A nanobody against a bacterial eL8/eL30/eS12/Gadd45 domain protein

The starting design is a 123-residue nanobody that sets its CDR2 and CDR3 loops against the target, a bacterial protein containing the ribosomal protein eL8/eL30/eS12/Gadd45 domain. All structures and binding effects here come from computation, not measurement.

Target sequence: MMDHVNQTELLKTKVLRSLGMAQRAGRLASGEFMTEKEIQSFRATLVIVAEDASEQTKKKFRNKCEFYEIPFVCFSTMGELGKAIGKEQRASLALLDEGFTKAVLTKLEQIGGMQHEN

Starting binder: AVQLQASGGGFVQPGGSLRLSCAASGFTISSYAMGWFRQAPGKEREFVSAILRKSGRTYYADSVKGRFTISRDNSKNTVYLQMNSLRAEDTATYYCAARRYGINTRADGYDYWGQGTQVTVSS

Predicted structure:
Amino acid sequence: MMDHVNQTELLKTKVLRSLGMAQRAGRLASGEFMTEKEIQSFRATLVIVAEDASEQTKKKFRNKCEFYEIPFVCFSTMGELGKAIGKEQRASLALLDEGFTKAVLTKLEQIGGMQHEN
Amino acid sequence: AVQLQASGGGFVQPGGSLRLSCAASGFTISSYAMGWFRQAPGKEREFVSAILRKSGRTYYADSVKGRFTISRDNSKNTVYLQMNSLRAEDTATYYCAARRYGINTRADGYDYWGQGTQVTVSS
């Protein structure tokens, strides 16, 4: 239990660090307007919406990502997402790079799909 | 090894038609969005068309809308580009490409590329 919880928190920290790296590399857009623009311009490769964002915001981006067939995840909080990329609160982010997207999705799958040993 | 093999290019008069094929091996196209790009000598590679992997929804550059049709046959692991009403400006090497999620109008967003097939439209 403690090792699993510690591994989950480590993976969460690694995801947030990857988002910061993507931002510094110019491979991330943030905020509802820019996230929507990058989806509609076919540039977004992954959309992340904060878990504490409104249900309206989550539904909006979930539906758009289904239409454009882009991966969509709810992850972290608006405060944590903003801090990770050097901003205030951020409800939504778009990654603009397949490499960063693969790295982030791999870690998120490990958090959500980690097998529990019995 | 992953390969995309484009074929069907050739010489055609203005107003003519060609059908390009892109056969994939080493992966299953049903798991990818597929696209066509083209490049004339001295110009940048430009987006032509793409088809989404799940819905099959199609997208076209404005310059080819109404004249070109992208399609796929998952049982043959092949994507097609039917080109009608061809114009001199369509002369280029045509490349097929694949990516995992969504489509992208930028060439640098694609994982796999074919070697291309030449289309020449001339009197």

Numbering is sequential along each chain rather than by an antibody scheme, and every mutation is in the binder. In CDR2, binder residues Leu52 to Ser55 gather around Glu69 in a target loop, largely through backbone hydrogen bonds, while Arg57 meets target Phe67. Binder Tyr59, Ile103 and Thr105 rest against target Phe42. In CDR3, Tyr101 lies on target Pro71, Gly102 bonds backbone to backbone with target Glu69, and Arg99 forms a salt bridge with Glu98 on a target helix. Binder Asp111 pairs with target Lys102 but also sits near the like charge of Glu98.

The first variant combines p.Arg100Ser and p.Tyr101Leu. Arg100 only grazes target Glu98, while Tyr101 covers target Pro71. Predicted affinity after these mutations is reduced. Ser100 has no lasting contact, and Leu101 still meets Pro71. Binder Gly102 loses its backbone bond, and Arg106 gains one to the backbone of target Leu96. A flat ring may suit proline better than leucine does, though the mutations cannot be judged separately.

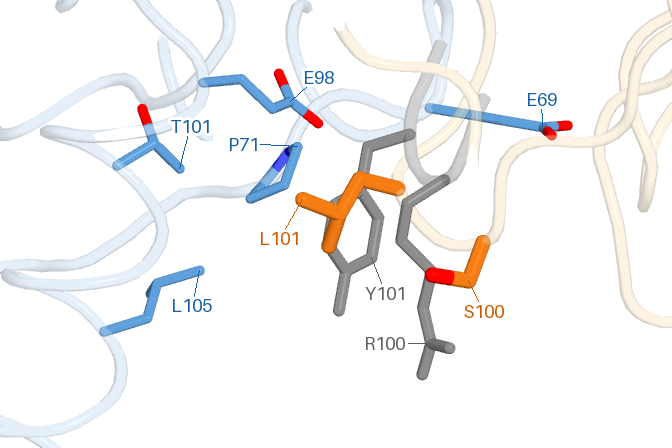
Binder p.Tyr101Leu and p.Arg100Ser near target Pro71 and Glu98, with old side chains gray, new ones orange and target residues blue. Throughout, dashed lines are the polar contacts of just the one model drawn; the discussion ignores those that don't recur across predictions.

Next come p.Arg99Thr and p.Ile103Ser, replacing the partners of target Glu98 and Phe42. With both present, the binder's hold is expected to loosen greatly. No reliable bound arrangement emerges, so new contacts are unknown. Losing a charge pair and a hydrophobic contact together is a plausible cause.

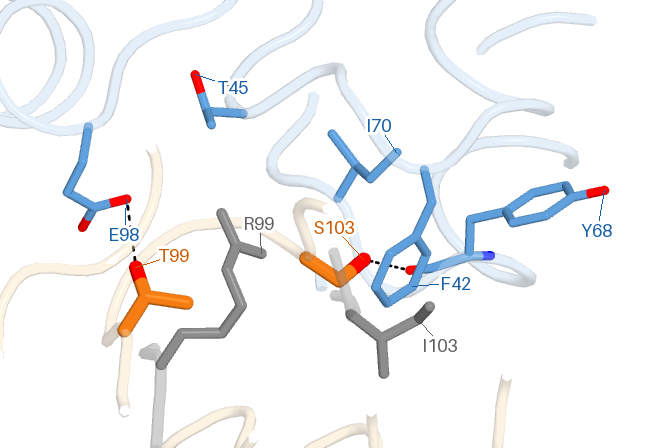
Binder p.Ile103Ser and p.Arg99Thr with target Phe42, Tyr68 and Glu98.

The pair p.Ser55Tyr and p.Asn104Ala changes a serine hydrogen-bonded to target Glu69 and an asparagine that brushes target Phe42. In a word, the prediction is worse, and by a wide margin. The binder's placement becomes uncertain, perhaps because tyrosine cannot reproduce serine's short reach to the glutamate.

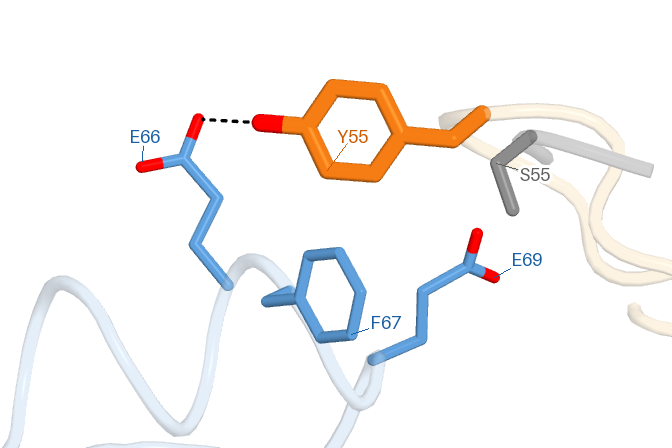
Binder p.Ser55Tyr with target Glu66, Phe67 and Glu69.

Another variant makes p.Ser55Glu at the same serine, with p.Thr105Gln at a contact to target Phe42. Next to the baseline, still the starting design, it is predicted to bind far worse. It has no dependable docking position. Glu55 would put a negative charge beside target Glu69, which may contribute.

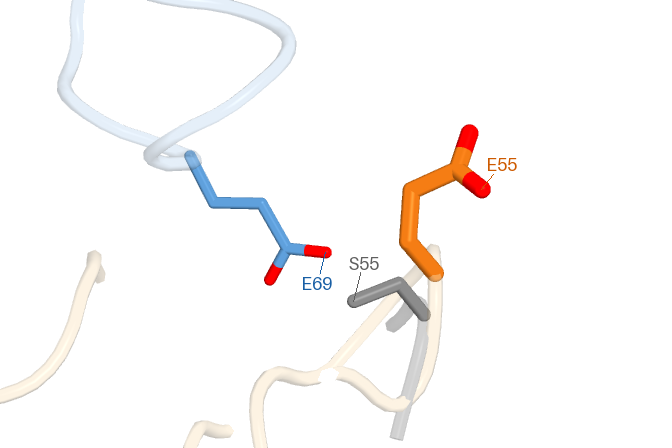
Binder p.Ser55Glu with target Glu69.

The mutations p.Thr105Met and p.Arg106Lys alter the threonine against target Phe42 and an arginine that skims target Arg43. Should both be made, modelled recognition improves, and this becomes the baseline. Met105 keeps the Phe42 contact, while Lys106 has no steady partner. Binder Tyr101 now also reaches target Thr101 and Leu105, although Gly102 loses its backbone bond. Methionine's flexible, nonpolar chain may fit the aromatic ring better, but either mutation could be responsible.

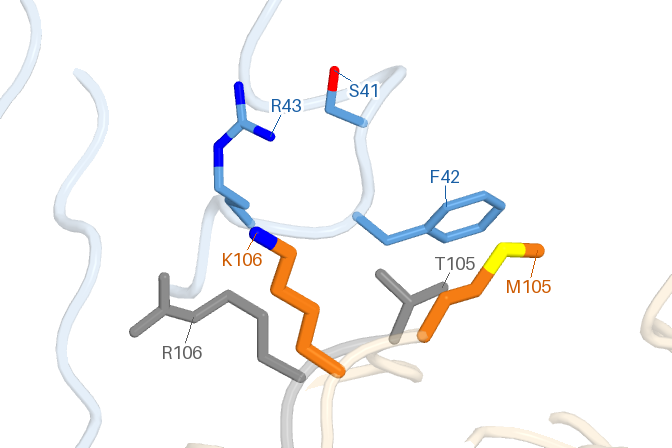
Binder p.Thr105Met and p.Arg106Lys with target Ser41, Phe42 and Arg43.

With p.Asn104Phe and p.Met105Phe, a marginal contact and a packing contact with target Phe42 both become aromatic. Computed affinity afterwards is sharply reduced. The complex cannot be placed with confidence, and the adjacent rings may simply be too bulky here.

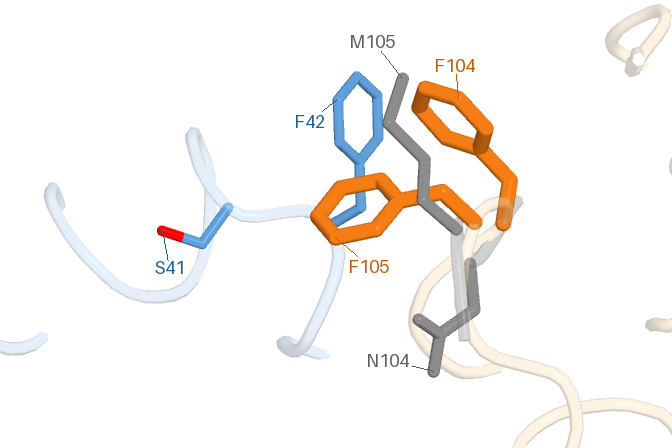
Binder p.Met105Phe and p.Asn104Phe, laid onto the earlier design's pose, with target Ser41 and Phe42.

The next pair is p.Tyr101Ser and p.Asn104Glu. Tyr101 touches target Pro71, Thr101, Lys102 and Leu105, while Asn104 sits at the fringe of target Phe42. Provided both mutations are present, the predicted hold loosens severely. No trustworthy pose remains. Serine is probably too small to cover the surface that tyrosine does, and the added charge may matter too.

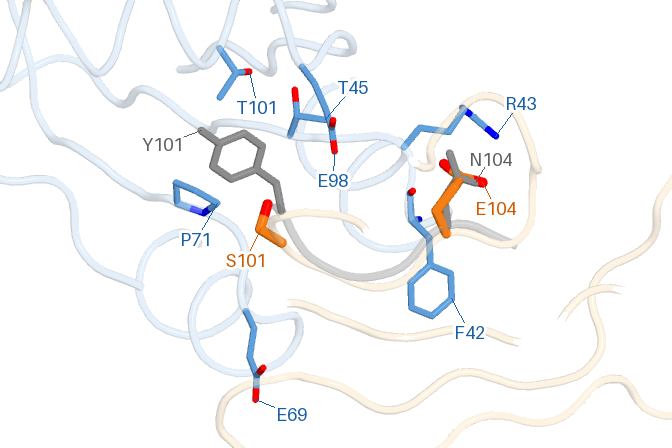
Binder p.Tyr101Ser and p.Asn104Glu, laid onto the earlier design's pose, with target Phe42, Pro71 and Thr101.

In p.Ser31Thr with p.Arg99Lys, a CDR1 residue without stable contacts changes alongside the arginine bridged to target Glu98. Summed up in a word, the prediction is better, and both mutations carry forward. Lys99 keeps the salt bridge, and Thr31 stays unengaged. Binder Gly102 recovers its bond to target Glu69, while Tyr101 leaves target Thr101 and Leu105. Lysine may let CDR3 settle differently, though an indirect effect of Thr31 is possible.

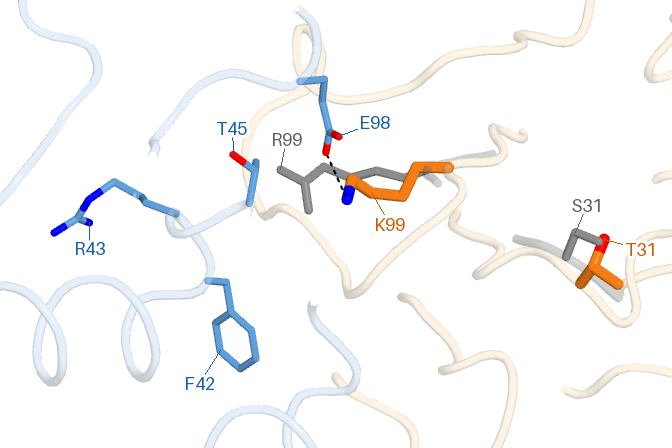
Binder p.Arg99Lys and p.Ser31Thr with target Phe42, Thr45 and Glu98.

Back in CDR2, p.Leu52Arg and p.Lys54Tyr replace residues lying against target Glu69, to which Lys54 also bonds through its backbone. Compared with the new baseline, this variant is expected to bind much worse. Its bound position is unresolved. Arginine near a glutamate looks attractive, but it may not fit the space leucine occupies.

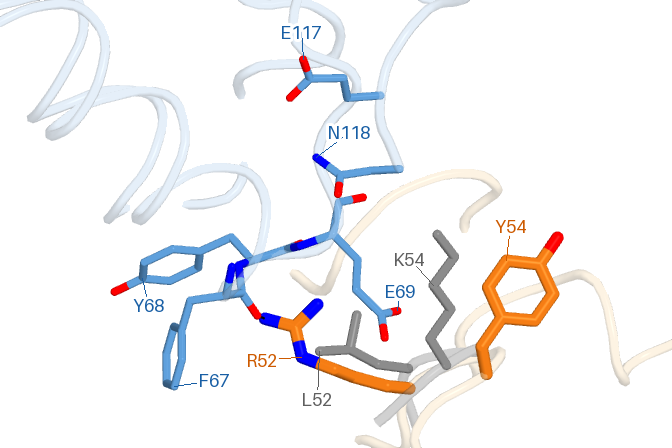
Binder p.Leu52Arg and p.Lys54Tyr with target Phe67, Tyr68 and Glu69.

The variant with p.Met34Ile and p.Lys99Thr changes a residue with no regular target contact and the partner of target Glu98. Should these be made, predicted recognition deteriorates greatly. No convincing complex results. Threonine cannot form the salt bridge, a likely cost, and Ile34 could also disturb the nanobody's own packing.

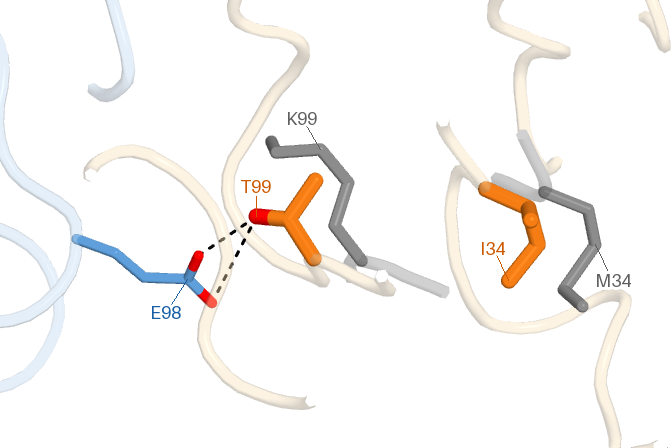
Binder p.Lys99Thr and p.Met34Ile with target Glu98.

Next, p.Lys99Tyr and p.Met105Ser alter the bridge to target Glu98 and the packing against target Phe42. Modelled affinity after the pair is greatly reduced. Tyr99 leans on Glu98, Ser105 bonds backbone to backbone with Phe42, and binder Tyr101 regains target Leu105. These contacts apparently do not make up for the lost charge and nonpolar surface.

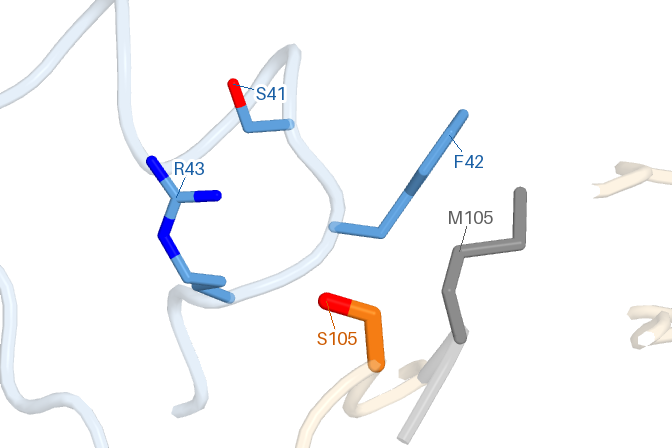
Binder p.Met105Ser with target Ser41, Phe42 and Arg43.

The mutations p.Lys54Ser and p.Asn104Ser shorten a residue against target Glu69 and one in glancing contact with target Phe42. With both present, the predicted hold stays about the same, and the baseline is kept. Ser54 loses the packing but retains the backbone bond, and Ser104 remains peripheral. This suggests that the backbone does much of the work at position 54.

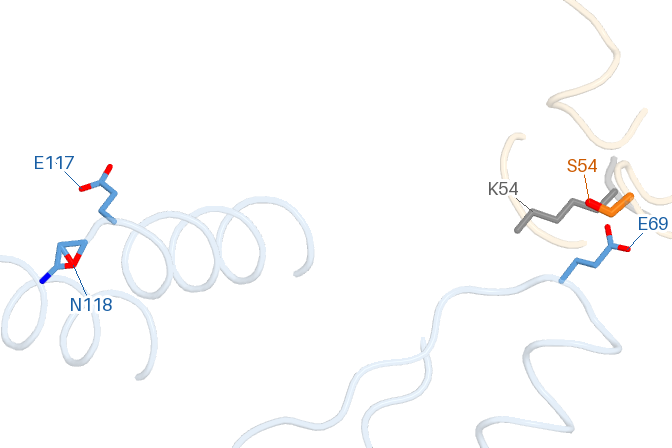
Binder p.Lys54Ser with target Glu69, Glu117 and Asn118.

Together, p.Lys99Arg and p.Met105Thr restore the starting residues at the contacts with target Glu98 and Phe42. The computed verdict, in a word, is worse. The salt bridge and the packing both persist, so contacts alone do not explain it. The result does suggest that Lys99, Met105 or both contribute to the earlier gains.

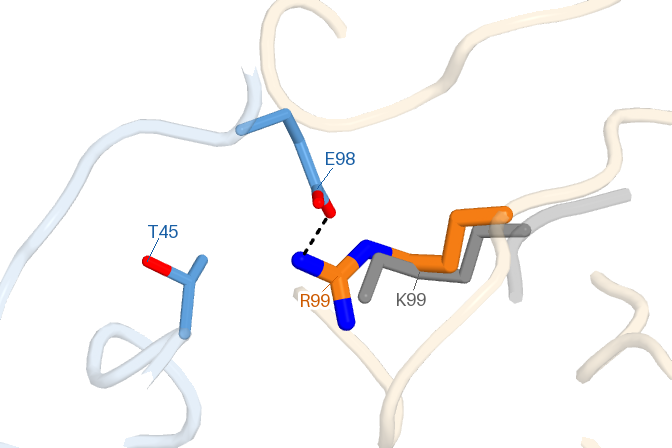
Binder p.Lys99Arg with target Thr45 and Glu98.

A further variant joins p.Leu52Arg to p.Lys99Leu, replacing the leucine against target Glu69 and the lysine paired with target Glu98. Beside the baseline, it is predicted to bind far worse. No clear binding mode appears. This echoes the other variants with arginine at 52 or an uncharged residue at 99, without separating the two effects.

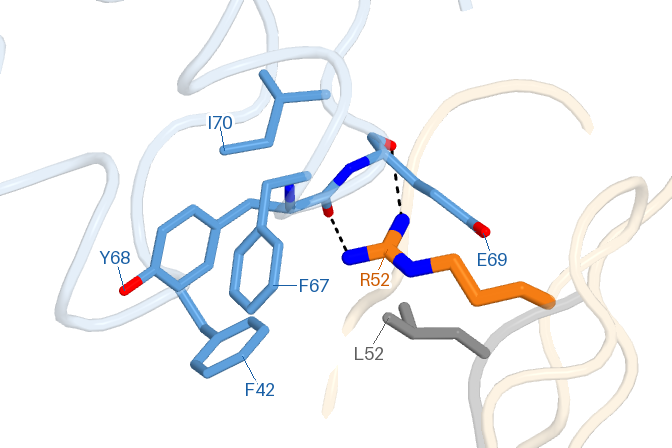
Binder p.Leu52Arg with target Phe42, Tyr68 and Glu69.

Then come p.Arg57Tyr and p.Gly109Glu. Arg57 lies along target Phe67 and hydrogen-bonds to its backbone, while Gly109 just reaches target Glu98. If both are made, recognition is expected to deteriorate steeply. The resulting geometry is uncertain. Tyrosine may miss the backbone bond, and Glu109 may be repelled by target Glu98.

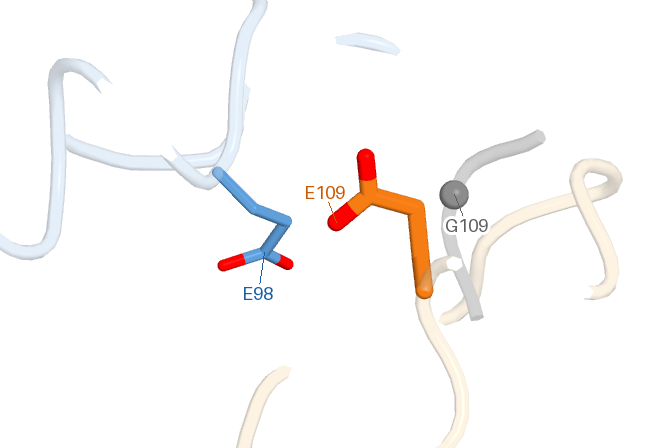
Binder p.Gly109Glu with target Glu98.

The pair p.Lys54Arg and p.Asn104Ser revisits the lysine on target Glu69 and the asparagine at the edge of target Phe42. Predicted affinity after these mutations is improved, and both join the baseline. Arg54 keeps the backbone bond and packing, and Ser104 still only brushes Phe42. The earlier Ser54 variant differs only at position 54, so arginine is favored over serine there. Its length and positive charge may suit this acidic neighborhood, although no new salt bridge appears.

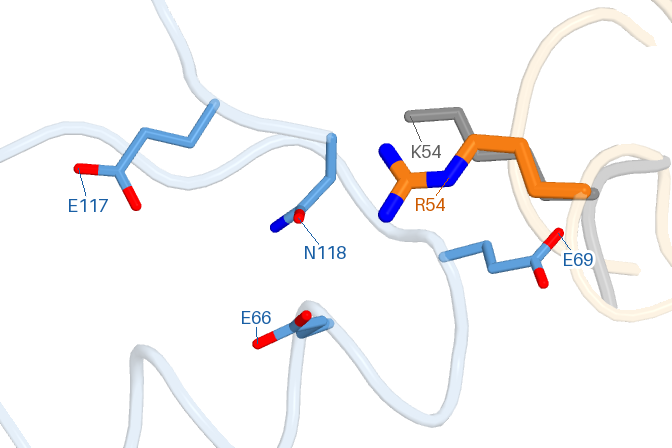
Binder p.Lys54Arg with target Glu66, Glu69 and Glu117.

The next mutations are p.Arg53Gln and p.Tyr101Arg. In this baseline, Arg53 bonds to target Glu69 and the backbone of target Asn118. Tyr101 touches target Pro71, His116 and Asn118, hydrogen-bonding to the histidine. Provided both mutations are present, the modelled hold loosens drastically. The binder finds no well-defined position, possibly because contacts with Pro71 and the target's C-terminal tail are disrupted.

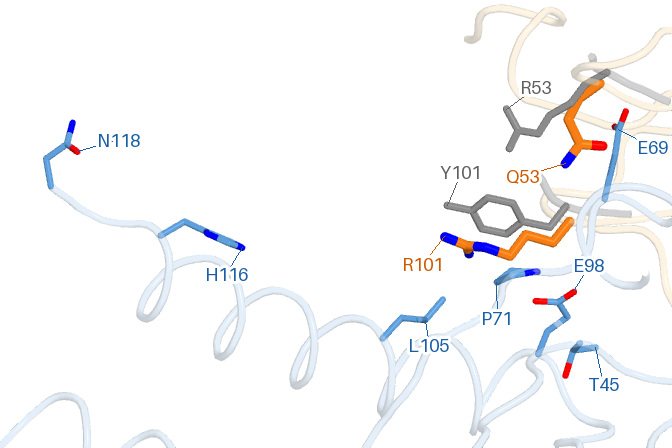
Binder p.Tyr101Arg and p.Arg53Gln with target Glu69, Pro71, His116 and Asn118.

With p.Leu52Ser and p.Tyr101Ile, the leucine against target Glu69 changes along with that same tyrosine. Put briefly, the prediction is much worse. Its placement is too uncertain to read contacts from. Serine may leave a gap, and isoleucine offers neither a flat ring nor a hydroxyl.

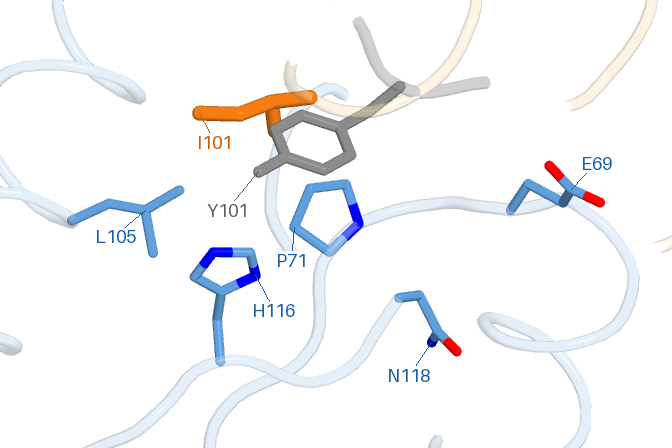
Binder p.Tyr101Ile with target Pro71, Leu105 and His116.

The best design overall carries p.Ser31Thr, p.Lys54Arg, p.Arg99Lys, p.Asn104Ser, p.Thr105Met and p.Arg106Lys. It is predicted to bind far better than the start, with a confidently modelled interface.

Final binder: AVQLQASGGGFVQPGGSLRLSCAASGFTISTYAMGWFRQAPGKEREFVSAILRRSGRTYYADSVKGRFTISRDNSKNTVYLQMNSLRAEDTATYYCAAKRYGISMKADGYDYWGQGTQVTVSS

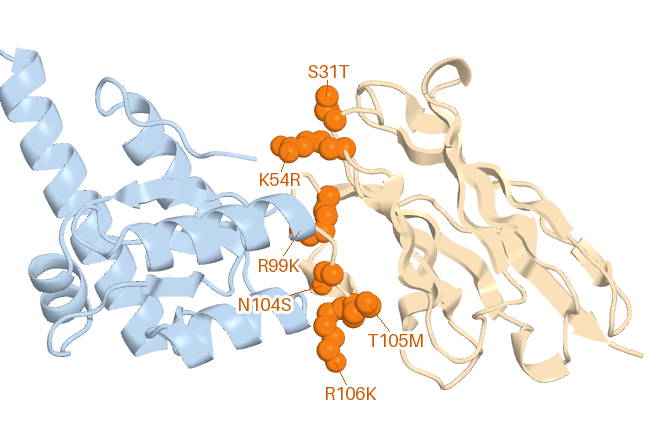
The whole final complex, with the target pale blue, the binder pale orange and side chains that differ from the start as orange spheres.

The predictions favor a binder that wraps target Glu69, covers Phe42 and Pro71, and offers Glu98 a positive charge. In the binder's CDR2, that means leucine at 52, a small hydrogen-bonding serine at 55, and arginines at 53, 54 and 57. In CDR3, it means lysine at 99 and aromatic tyrosine at 101, followed by Gly102 with its backbone bond. Around target Phe42, the favored surface is largely nonpolar, made of binder Tyr59, Ile103 and flexible Met105, with a small polar residue tolerated at 104.

The predictions disfavor binders that lose the charge at 99 or the ring at 101, put arginine or serine at 52, enlarge 55, or place phenylalanines at both 104 and 105. New acidic side chains near target Glu69 or Glu98 also look best avoided. Because every variant carries paired mutations, these preferences are inferences, firmest at binder positions 99 and 101, where several different replacements point the same way.